Side-chain changes in a minibinder against an Actinomycetes cyclase

The starting design is a helical minibinder of 65 residues, modelled with its first, second and fourth helices against a cyclase from Actinomycetes. All structures and outcomes here are computed, and none comes from an experiment.

Target sequence: MIIARMAPADEHEVAAIFGSYDQTSMPHEIGVRSRSLFRFHELYVHLIEFDRPGPEAMKIAQSLPDFRRISEELRPYITAYDPNWQSPRDAMAQRFYHWTAAPEGVARPQAGGRR

Starting binder sequence: SMTFEEIMLKMFKDNGIDIEDPEVKELMEMMLSFYKNMVGGKKAKEKISKKEAIQYMLMFLLMFG

Here is the predicted structure of the unmutated complex.
């Protein structure tokens, strides 16, 4: 989950840029499973899920000519949120709590018993 | 003034990130490779502002983070 800054007025243009990219075969070739963009005032949140490890997705993306193009189109609109940005960690949301329900596929004892 | 690679390395060191950690080395290599892909190998050896370098690091994170 990546945190950045975007002017509210640019919301539709950024969505259009990603939309044009996501309607091609490119996200499937890279292995993007989902993309969600959120805004709260100037706070921009980007949630992306891959069907493969990030290093593998990057190698594929760099082999695709249009990947550089969409990265360049986005560059004017999204900037560092923290003016004291000192490392990549300053753009990353920190998980400080995690809980999950019971794992899928856990066998359940049969209710009702035998008669 | 510094190159992108020099800025990245200094930022990691200044913030206590262990640049000898194999996972960190892989991240730095990926980030440098991304930058070279964006600007070209010859341009990647030129000096760049810290603000501009941060922008490229952020773009990397948005695409792969």
């Amino acid at each position: 989950m990546i945190i950045a800054r975007m002017a509210p007025a640019d919301e539709h243009e950024v969505a259009a840029i990603f939309g044009s990219y996501d309607q091609t075969s490119m996200p499937h070739e890279i292995g993007v499973r989902s993309r969600s963009l959120f805004r709260f005032h100037e706070l921009y949140v980007h949630l992306i899920e891959f069907d493969r490890p990030g290093p593998e997705a990057m190698k594929i993306a760099q082999s695709l000519p249009d990947f550089r193009r969409i990265s360049e189109e986005l560059r004017p609109y999204i900037t560092a949120y923290d003016p004291n940005w000192q490392s990549p960690r300053d753009a990353m949301a920190q998980r400080f709590y995690h809980w999950t329900a019971a794992p899928e596929g856990v066998a359940r004892p049969q209710a009702g018993g035998r008669r | 003034s510094m190159t992108f690679e020099e800025i990245m390395l200094k930022m990691f060191k200044d913030n206590g990130i262990d640049i000898e950690d194999p996972e960190v080395k892989e991240l730095m290599e990926m980030m440098l490779s991304f930058y070279k892909n964006m600007v070209g190998g010859k341009k990647a050896k030129e000096k760049i502002s810290k603000k501009e370098a941060i922008q490229y690091m952020l773009m990397f994170l948005l695409m792969f983070g």

The binder's fourth helix supplies the middle of the interface. Its Leu58, Met59, Leu61 and Leu62 cover a largely nonpolar surface that includes target Ile2, Ala4, Leu74 and Ile78, while its Gln55 hydrogen bonds to the target backbone at Arg75 and Ile78. The second helix runs past target Met58, Gln62 and Phe67, and the first meets the stretch from target Trp85 to Pro88. Each variant is made from the best design so far, which I call the parent sequence.

The first variant changes binder Met11 to Gln, and predicted affinity rises. The methionine rests against target Trp85 and Gln86. Glutamine has a similar reach but ends in an amide, which hydrogen bonds to Trp85 while the side chain lies along Gln86 and Ser87. Binder Leu58 also picks up contact with Trp85. A polar partner seems to suit this loop better than a purely greasy one, and Gln11 is carried forward.

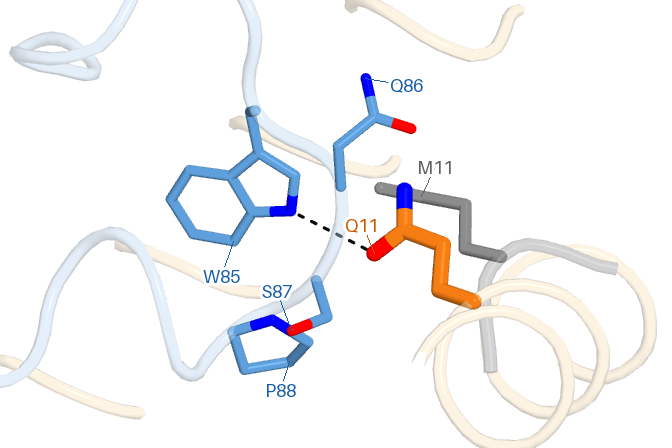
Binder Met11 to Gln, with the old side chain in gray, the new one in orange, and target Trp85, Gln86, Ser87 and Pro88 in blue. Dashes in these pictures mark polar contacts in a single prediction; the discussion ignores those that don't recur across predictions.

Binder Glu52 to Val together with Leu58 to Pro ranks far lower than the parent sequence. In the parent, Glu52 only grazes target Arg75, whereas Leu58 nestles among target Ala4, Ile78, Thr79 and Trp85. The variant cannot be placed reliably on the target. I suspect the proline, which would shorten a central side chain and remove a backbone hydrogen bond from the helix, but the two mutations are not separated here.

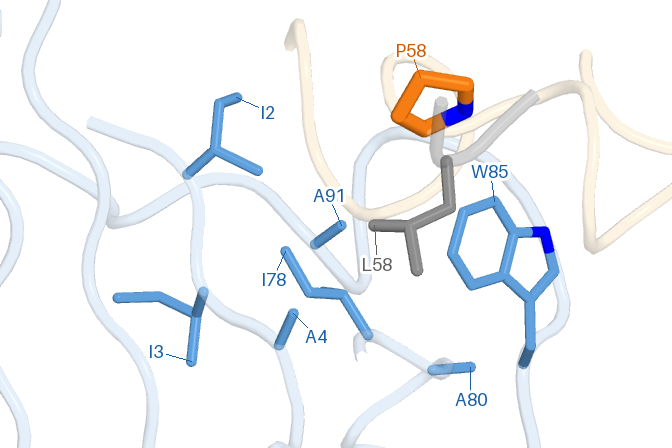
Binder Leu58 to Pro, with the variant overlaid on the parent's pose, near target Ala4, Ile78 and Trp85.

With binder Leu58 to Phe alone, predicted affinity falls steeply. There is no dependable model of this complex, so I can only reason from the leucine's surroundings. Phenylalanine keeps the site hydrophobic, but its broad, rigid ring may not fit between the target strand carrying Ala4 and the loop carrying Ile78. Leucine stays.

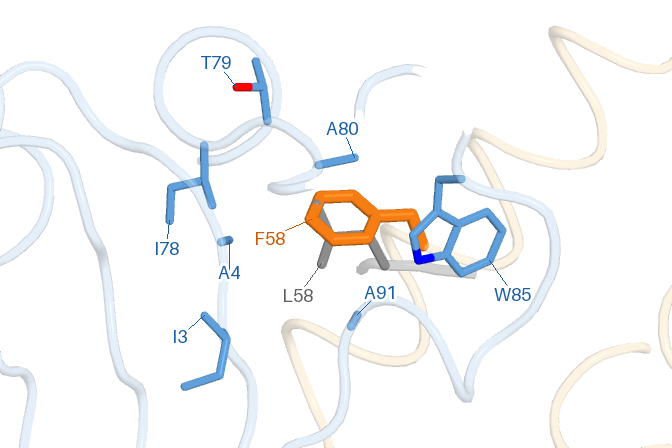
Binder Leu58 to Phe among target Ala4, Ile78, Thr79 and Trp85.

Changing binder Ile54 to Trp gives a variant that underperforms badly in silico. The isoleucine sits against target Trp85, and with tryptophan in its place the binder's position becomes uncertain. Two indole rings can pack well together, but they need room, and this spot probably favors a more compact side chain.

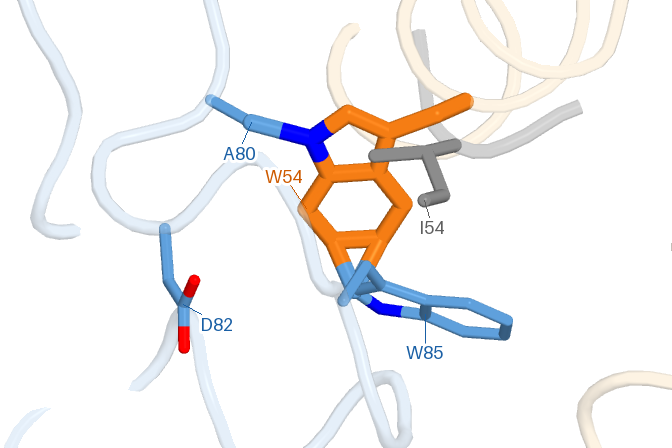
Binder Ile54 to Trp beside target Ala80, Asp82 and Trp85.

Next is binder Phe60 to Trp, which is predicted to bind far worse. Phe60 makes only glancing contact with target Met58 in the parent sequence, and the variant yields no trustworthy arrangement to compare. So slight a contact does not explain so large a drop. The bigger ring might disturb the packing of the binder's own helices.

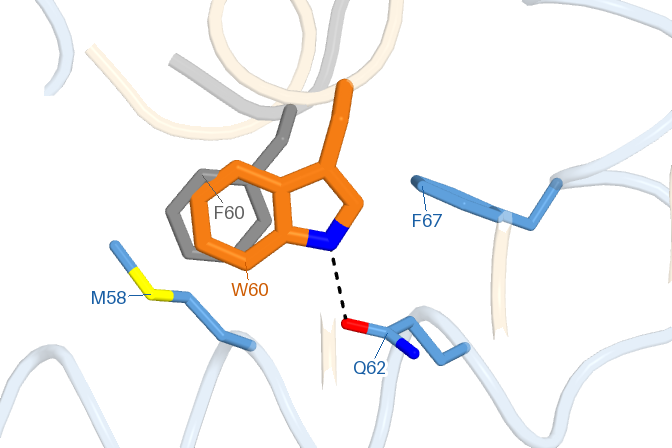
Binder Phe60 to Trp, shown with target Met58, Gln62 and Phe67.

When binder Tyr56 goes to Phe, the modelled interaction gets weaker. Tyrosine both lies against target Arg75 and hydrogen bonds to it, while phenylalanine keeps the packing and loses the bond. Since the two residues differ only by a hydroxyl, the polar link to Arg75 looks like a useful part of this position. The parent sequence keeps its tyrosine.

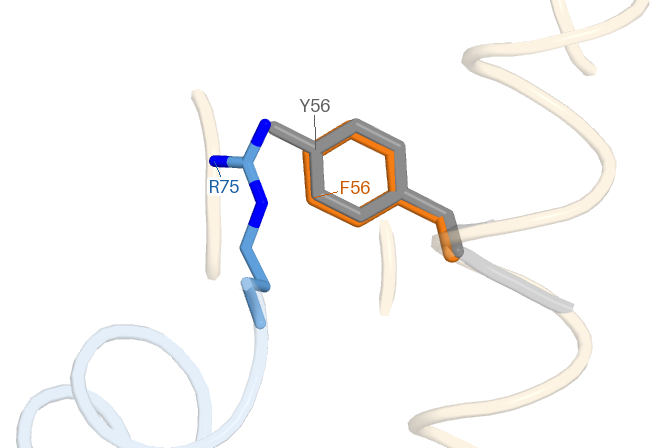
Binder Tyr56 to Phe next to target Arg75.

The variant with binder Met30 to Asn ranks lower. Methionine stretches across target Gly54, Pro55 and Met58, at the start of a target helix. The new complex is too uncertain to read contacts from, but a short, polar asparagine would presumably cover that nonpolar patch poorly.

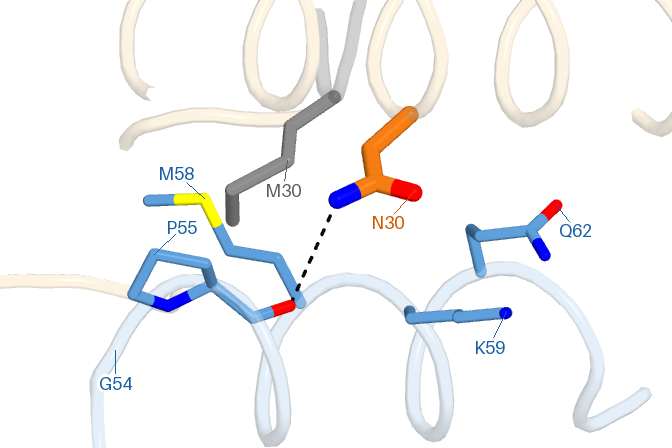
Binder Met30 to Asn facing target Gly54, Pro55 and Met58.

Binder Asn37 to Phe outperforms the parent sequence in silico. Asparagine touches only target Gln62. The ring keeps that contact and extends to target Phe67 and Arg68, and binder Phe64 gains contact with target Phe50. The likely benefit is more buried surface, since both an aromatic neighbor and the long stem of an arginine make good partners for a phenyl ring. Phe37 joins Gln11 in the parent sequence.

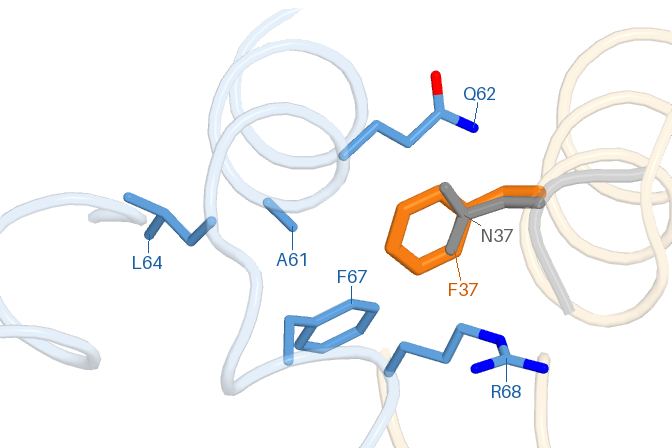
Binder Asn37 to Phe with target Gln62, Phe67 and Arg68.

Pairing binder Gln11 to Met with Phe37 to Lys makes the modelled interaction much weaker, and leaves no well-defined pose. The first mutation gives up the amide that bonds to target Trp85. The second removes the ring from target Gln62, Phe67 and Arg68 and would put a positive charge near that arginine. Methionine has already ranked below glutamine at position 11, so both mutations may contribute, and neither is kept.

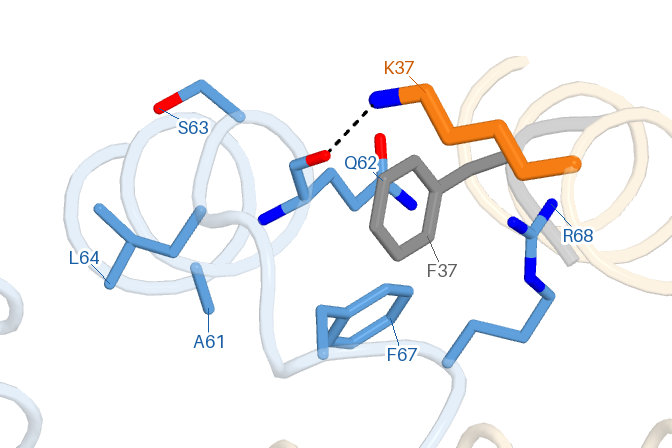
Binder Phe37 to Lys near target Gln62, Phe67 and Arg68.

Another variant combines binder Phe34 to Tyr with Tyr56 to Ser, and it is predicted to bind better. Tyr34 preserves the ring's contacts with target Met58 and Phe67 and adds a hydrogen bond to target Ser71. Ser56 gives up the packing against target Arg75 but still hydrogen bonds to it, which fits the idea that the hydroxyl matters more there than the ring. Elsewhere, binder Gln55 settles against Arg75 and binder Leu61 reaches target Met92, while binder Phe64 leaves target Ala61. I cannot assign the gain to either mutation alone, and both are carried forward.

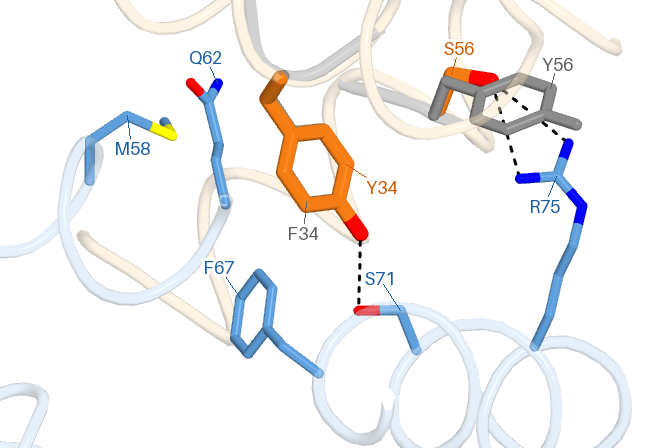
Binder Phe34 to Tyr and Tyr56 to Ser, with target Met58, Phe67, Ser71 and Arg75.

Mutating binder Leu58 to Asp sends predicted affinity sharply down. No reliable complex emerges, but the leucine's place among target Ala4, Ile78, Thr79 and Trp85 would be a costly one for a carboxylate, which would have to shed water with no positive partner among those residues. Taken with the proline and phenylalanine variants, this suggests that the site selects for both nonpolar character and shape.

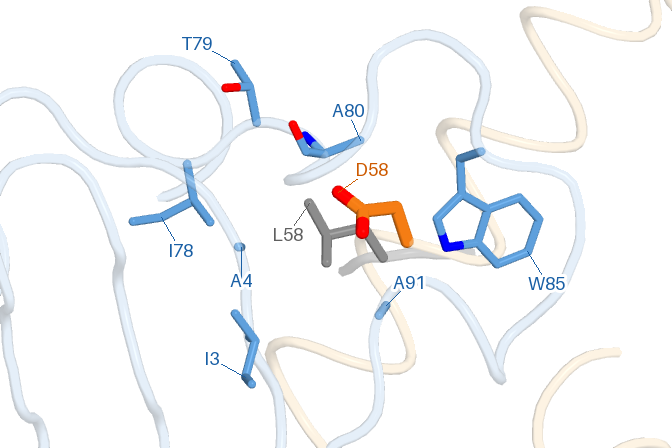
Binder Leu58 to Asp amid target Ala4, Ile78, Thr79 and Trp85.

With binder Leu27 to Glu, the design ranks higher. The leucine has no consistent contact with the target, whereas glutamate forms a salt bridge with target Arg89. Binder Leu61 loses its contact with target Met92, apparently an affordable price. The acid probably helps because it meets a complementary charge at a position that was contributing little to the interface. Glu27 enters the parent sequence.

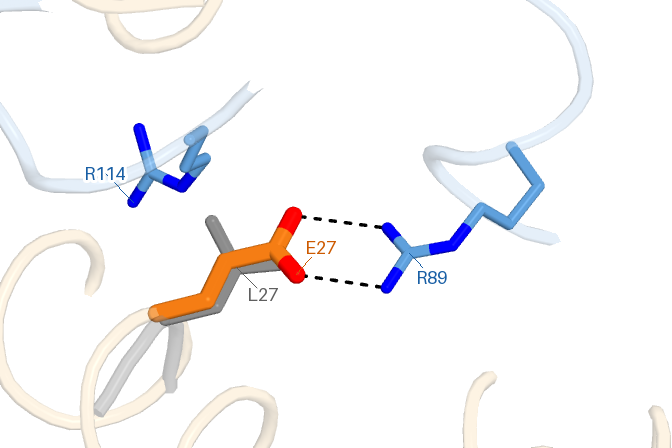
Binder Leu27 to Glu, shown with target Arg89 and Arg114.

Binder Phe60 to Tyr leaves predicted affinity about where it was. Either ring rests on target Met58, and the added hydroxyl finds no target partner. The position seems to accept this modest extension more readily than the larger double ring of tryptophan. With nothing gained, Phe60 remains.

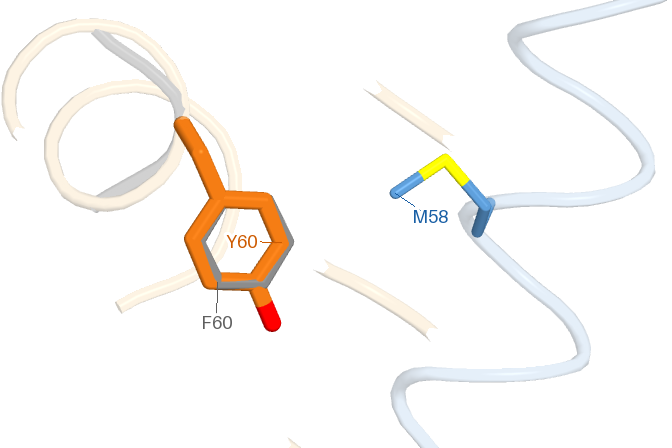
Binder Phe60 to Tyr beside target Met58.

Shortening binder Glu52 to Asp gives a variant that ranks roughly level with the parent sequence. In the current parent, Glu52 forms a salt bridge with target Arg75, and aspartate trades this for a backbone-mediated hydrogen bond with the same residue. Either the two arrangements are worth about the same or neither counts for much. Glutamate is retained.

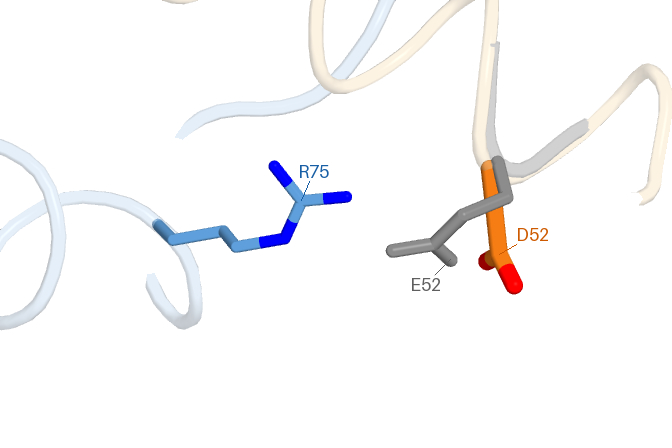
Binder Glu52 to Asp alongside target Arg75.

Binder Ile54 to Trp, now made on the updated parent sequence, ranks far lower. This time the contacts can be read. The tryptophan still touches target Trp85, as the isoleucine does, but binder Gln11 loses its hydrogen bond to that residue and binder Met57 loses its packing against it. Farther away, binder Met30 parts from target Met58. The bulky ring appears to keep its own contact at the expense of its neighbors' contacts.

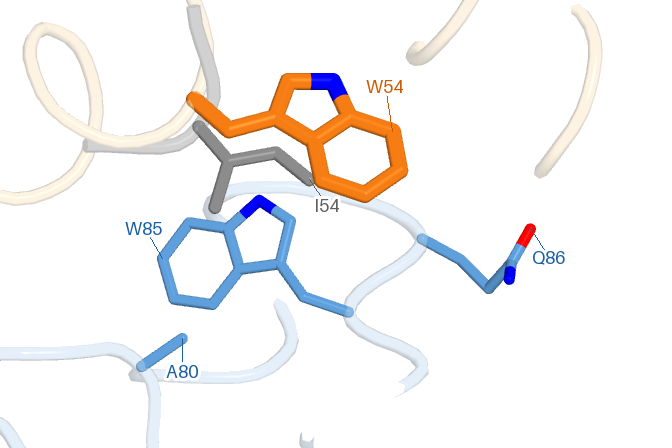
Binder Ile54 to Trp with target Ala80, Trp85 and Gln86.

For binder Met31 to Trp, the modelled interaction is far weaker. Methionine lies against target Pro88, which binder Phe12 and Leu61 also contact, and the variant has no settled position on the target. Aromatic rings often stack well on proline, but my guess is that a flexible chain fits this shared space and a rigid indole crowds it.

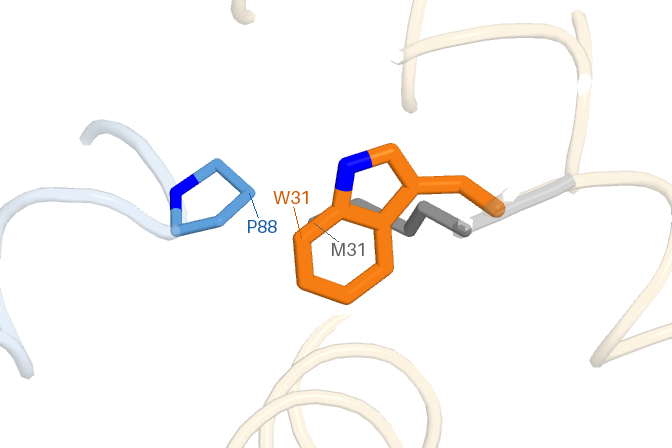
Binder Met31 to Trp next to target Pro88.

The variant carrying binder Phe12 to Tyr is predicted to bind about as well as the parent sequence. Both rings sit on target Pro88, and the hydroxyl adds no hydrogen bond to the target. As at position 60, it seems to be tolerated without being useful, so Phe12 stays.

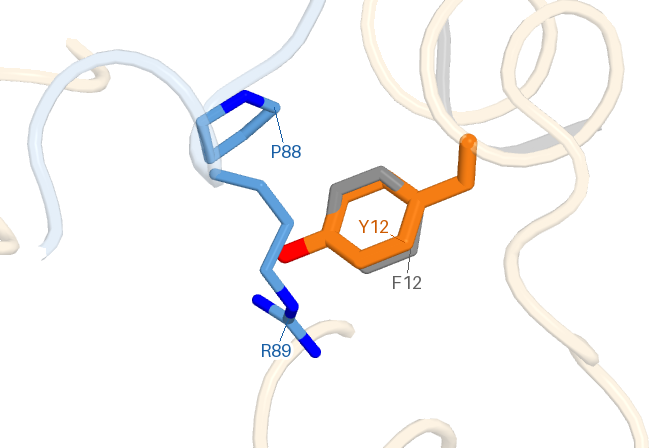
Binder Phe12 to Tyr near target Pro88 and Arg89.

Binder Met30 to Glu underperforms in silico. Glutamate still reaches target Pro55 and Met58 but no longer touches Gly54. Along the same helix, binder Ser33 loses its backbone hydrogen bond with target Gln62, and binder Tyr34 comes away from Met58. Binder Glu52 also swaps its salt bridge with target Arg75 for a backbone hydrogen bond, while binder Phe64 regains target Ala61. As with asparagine, a polar end seems a poor substitute for methionine on this patch.

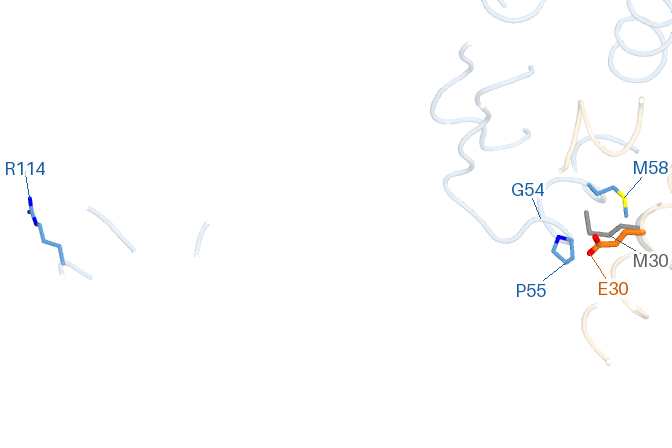
Binder Met30 to Glu opposite target Gly54, Pro55 and Met58.

With binder Met30 to Gln and Phe37 to Met together, predicted affinity falls a long way. Gln30 holds on to target Met58 but loses Gly54 and Pro55, while Met37 touches target Gln62, Phe67 and Arg68 just as the ring does. Binder Ile17 and Phe64 lose contact with target Arg89 and Phe50, respectively, and binder Ser33 loses its backbone bond with Gln62. New packing of binder Tyr34 on target Ser71 and binder Phe64 on target Ala61, plus a backbone hydrogen bond between binder Leu62 and target His46, evidently does not compensate. The result agrees with the other polar replacements at position 30, though losing the ring at 37 may matter too.

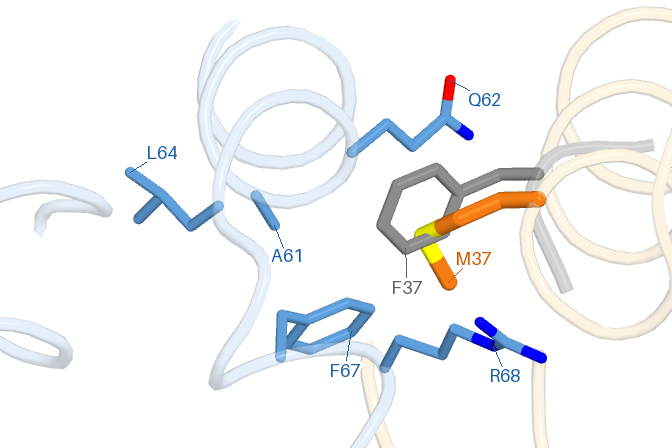
Binder Phe37 to Met among target Gln62, Phe67 and Arg68.

The best design of the series is the parent sequence as it stands after Leu27 to Glu, which also carries Met11 to Gln, Phe34 to Tyr, Asn37 to Phe and Tyr56 to Ser. It ranks far higher than the starting design, and its interface is predicted with confidence.

Final binder sequence: SMTFEEIMLKQFKDNGIDIEDPEVKEEMEMMLSYYKFMVGGKKAKEKISKKEAIQSMLMFLLMFG

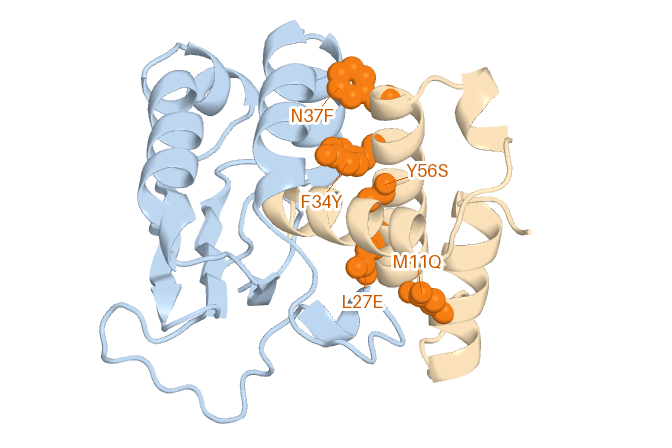
The whole final complex, with the target in pale blue, the binder in pale orange and the side chains that differ from the start as orange spheres.

Against this target, the predictions favor a closely fitted hydrophobic center. That means leucine at binder position 58 against target Ala4 and Ile78, a compact isoleucine at 54 beside target Trp85, and methionines at 30 and 31 against target Pro55 and Pro88, respectively. Phenylalanine at 37 extends this surface to target Phe67 and Arg68. Binder Gln55, Met59 and Leu61 through Phe64 also line the interface, though no variant tests them.

Around that center, the predictions favor polar groups with a definite partner: binder Gln11 with target Trp85, binder Glu27 with target Arg89, and, as a pair, binder Tyr34 and Ser56 with target Ser71 and Arg75. Positions 12 and 60 accept phenylalanine or tyrosine, and 52 accepts either acid. What they disfavor is tryptophan at 31, 54 or 60, a polar residue at 30, a side chain at 56 that cannot hydrogen bond, and an aromatic ring, an acid or probably a proline at 58.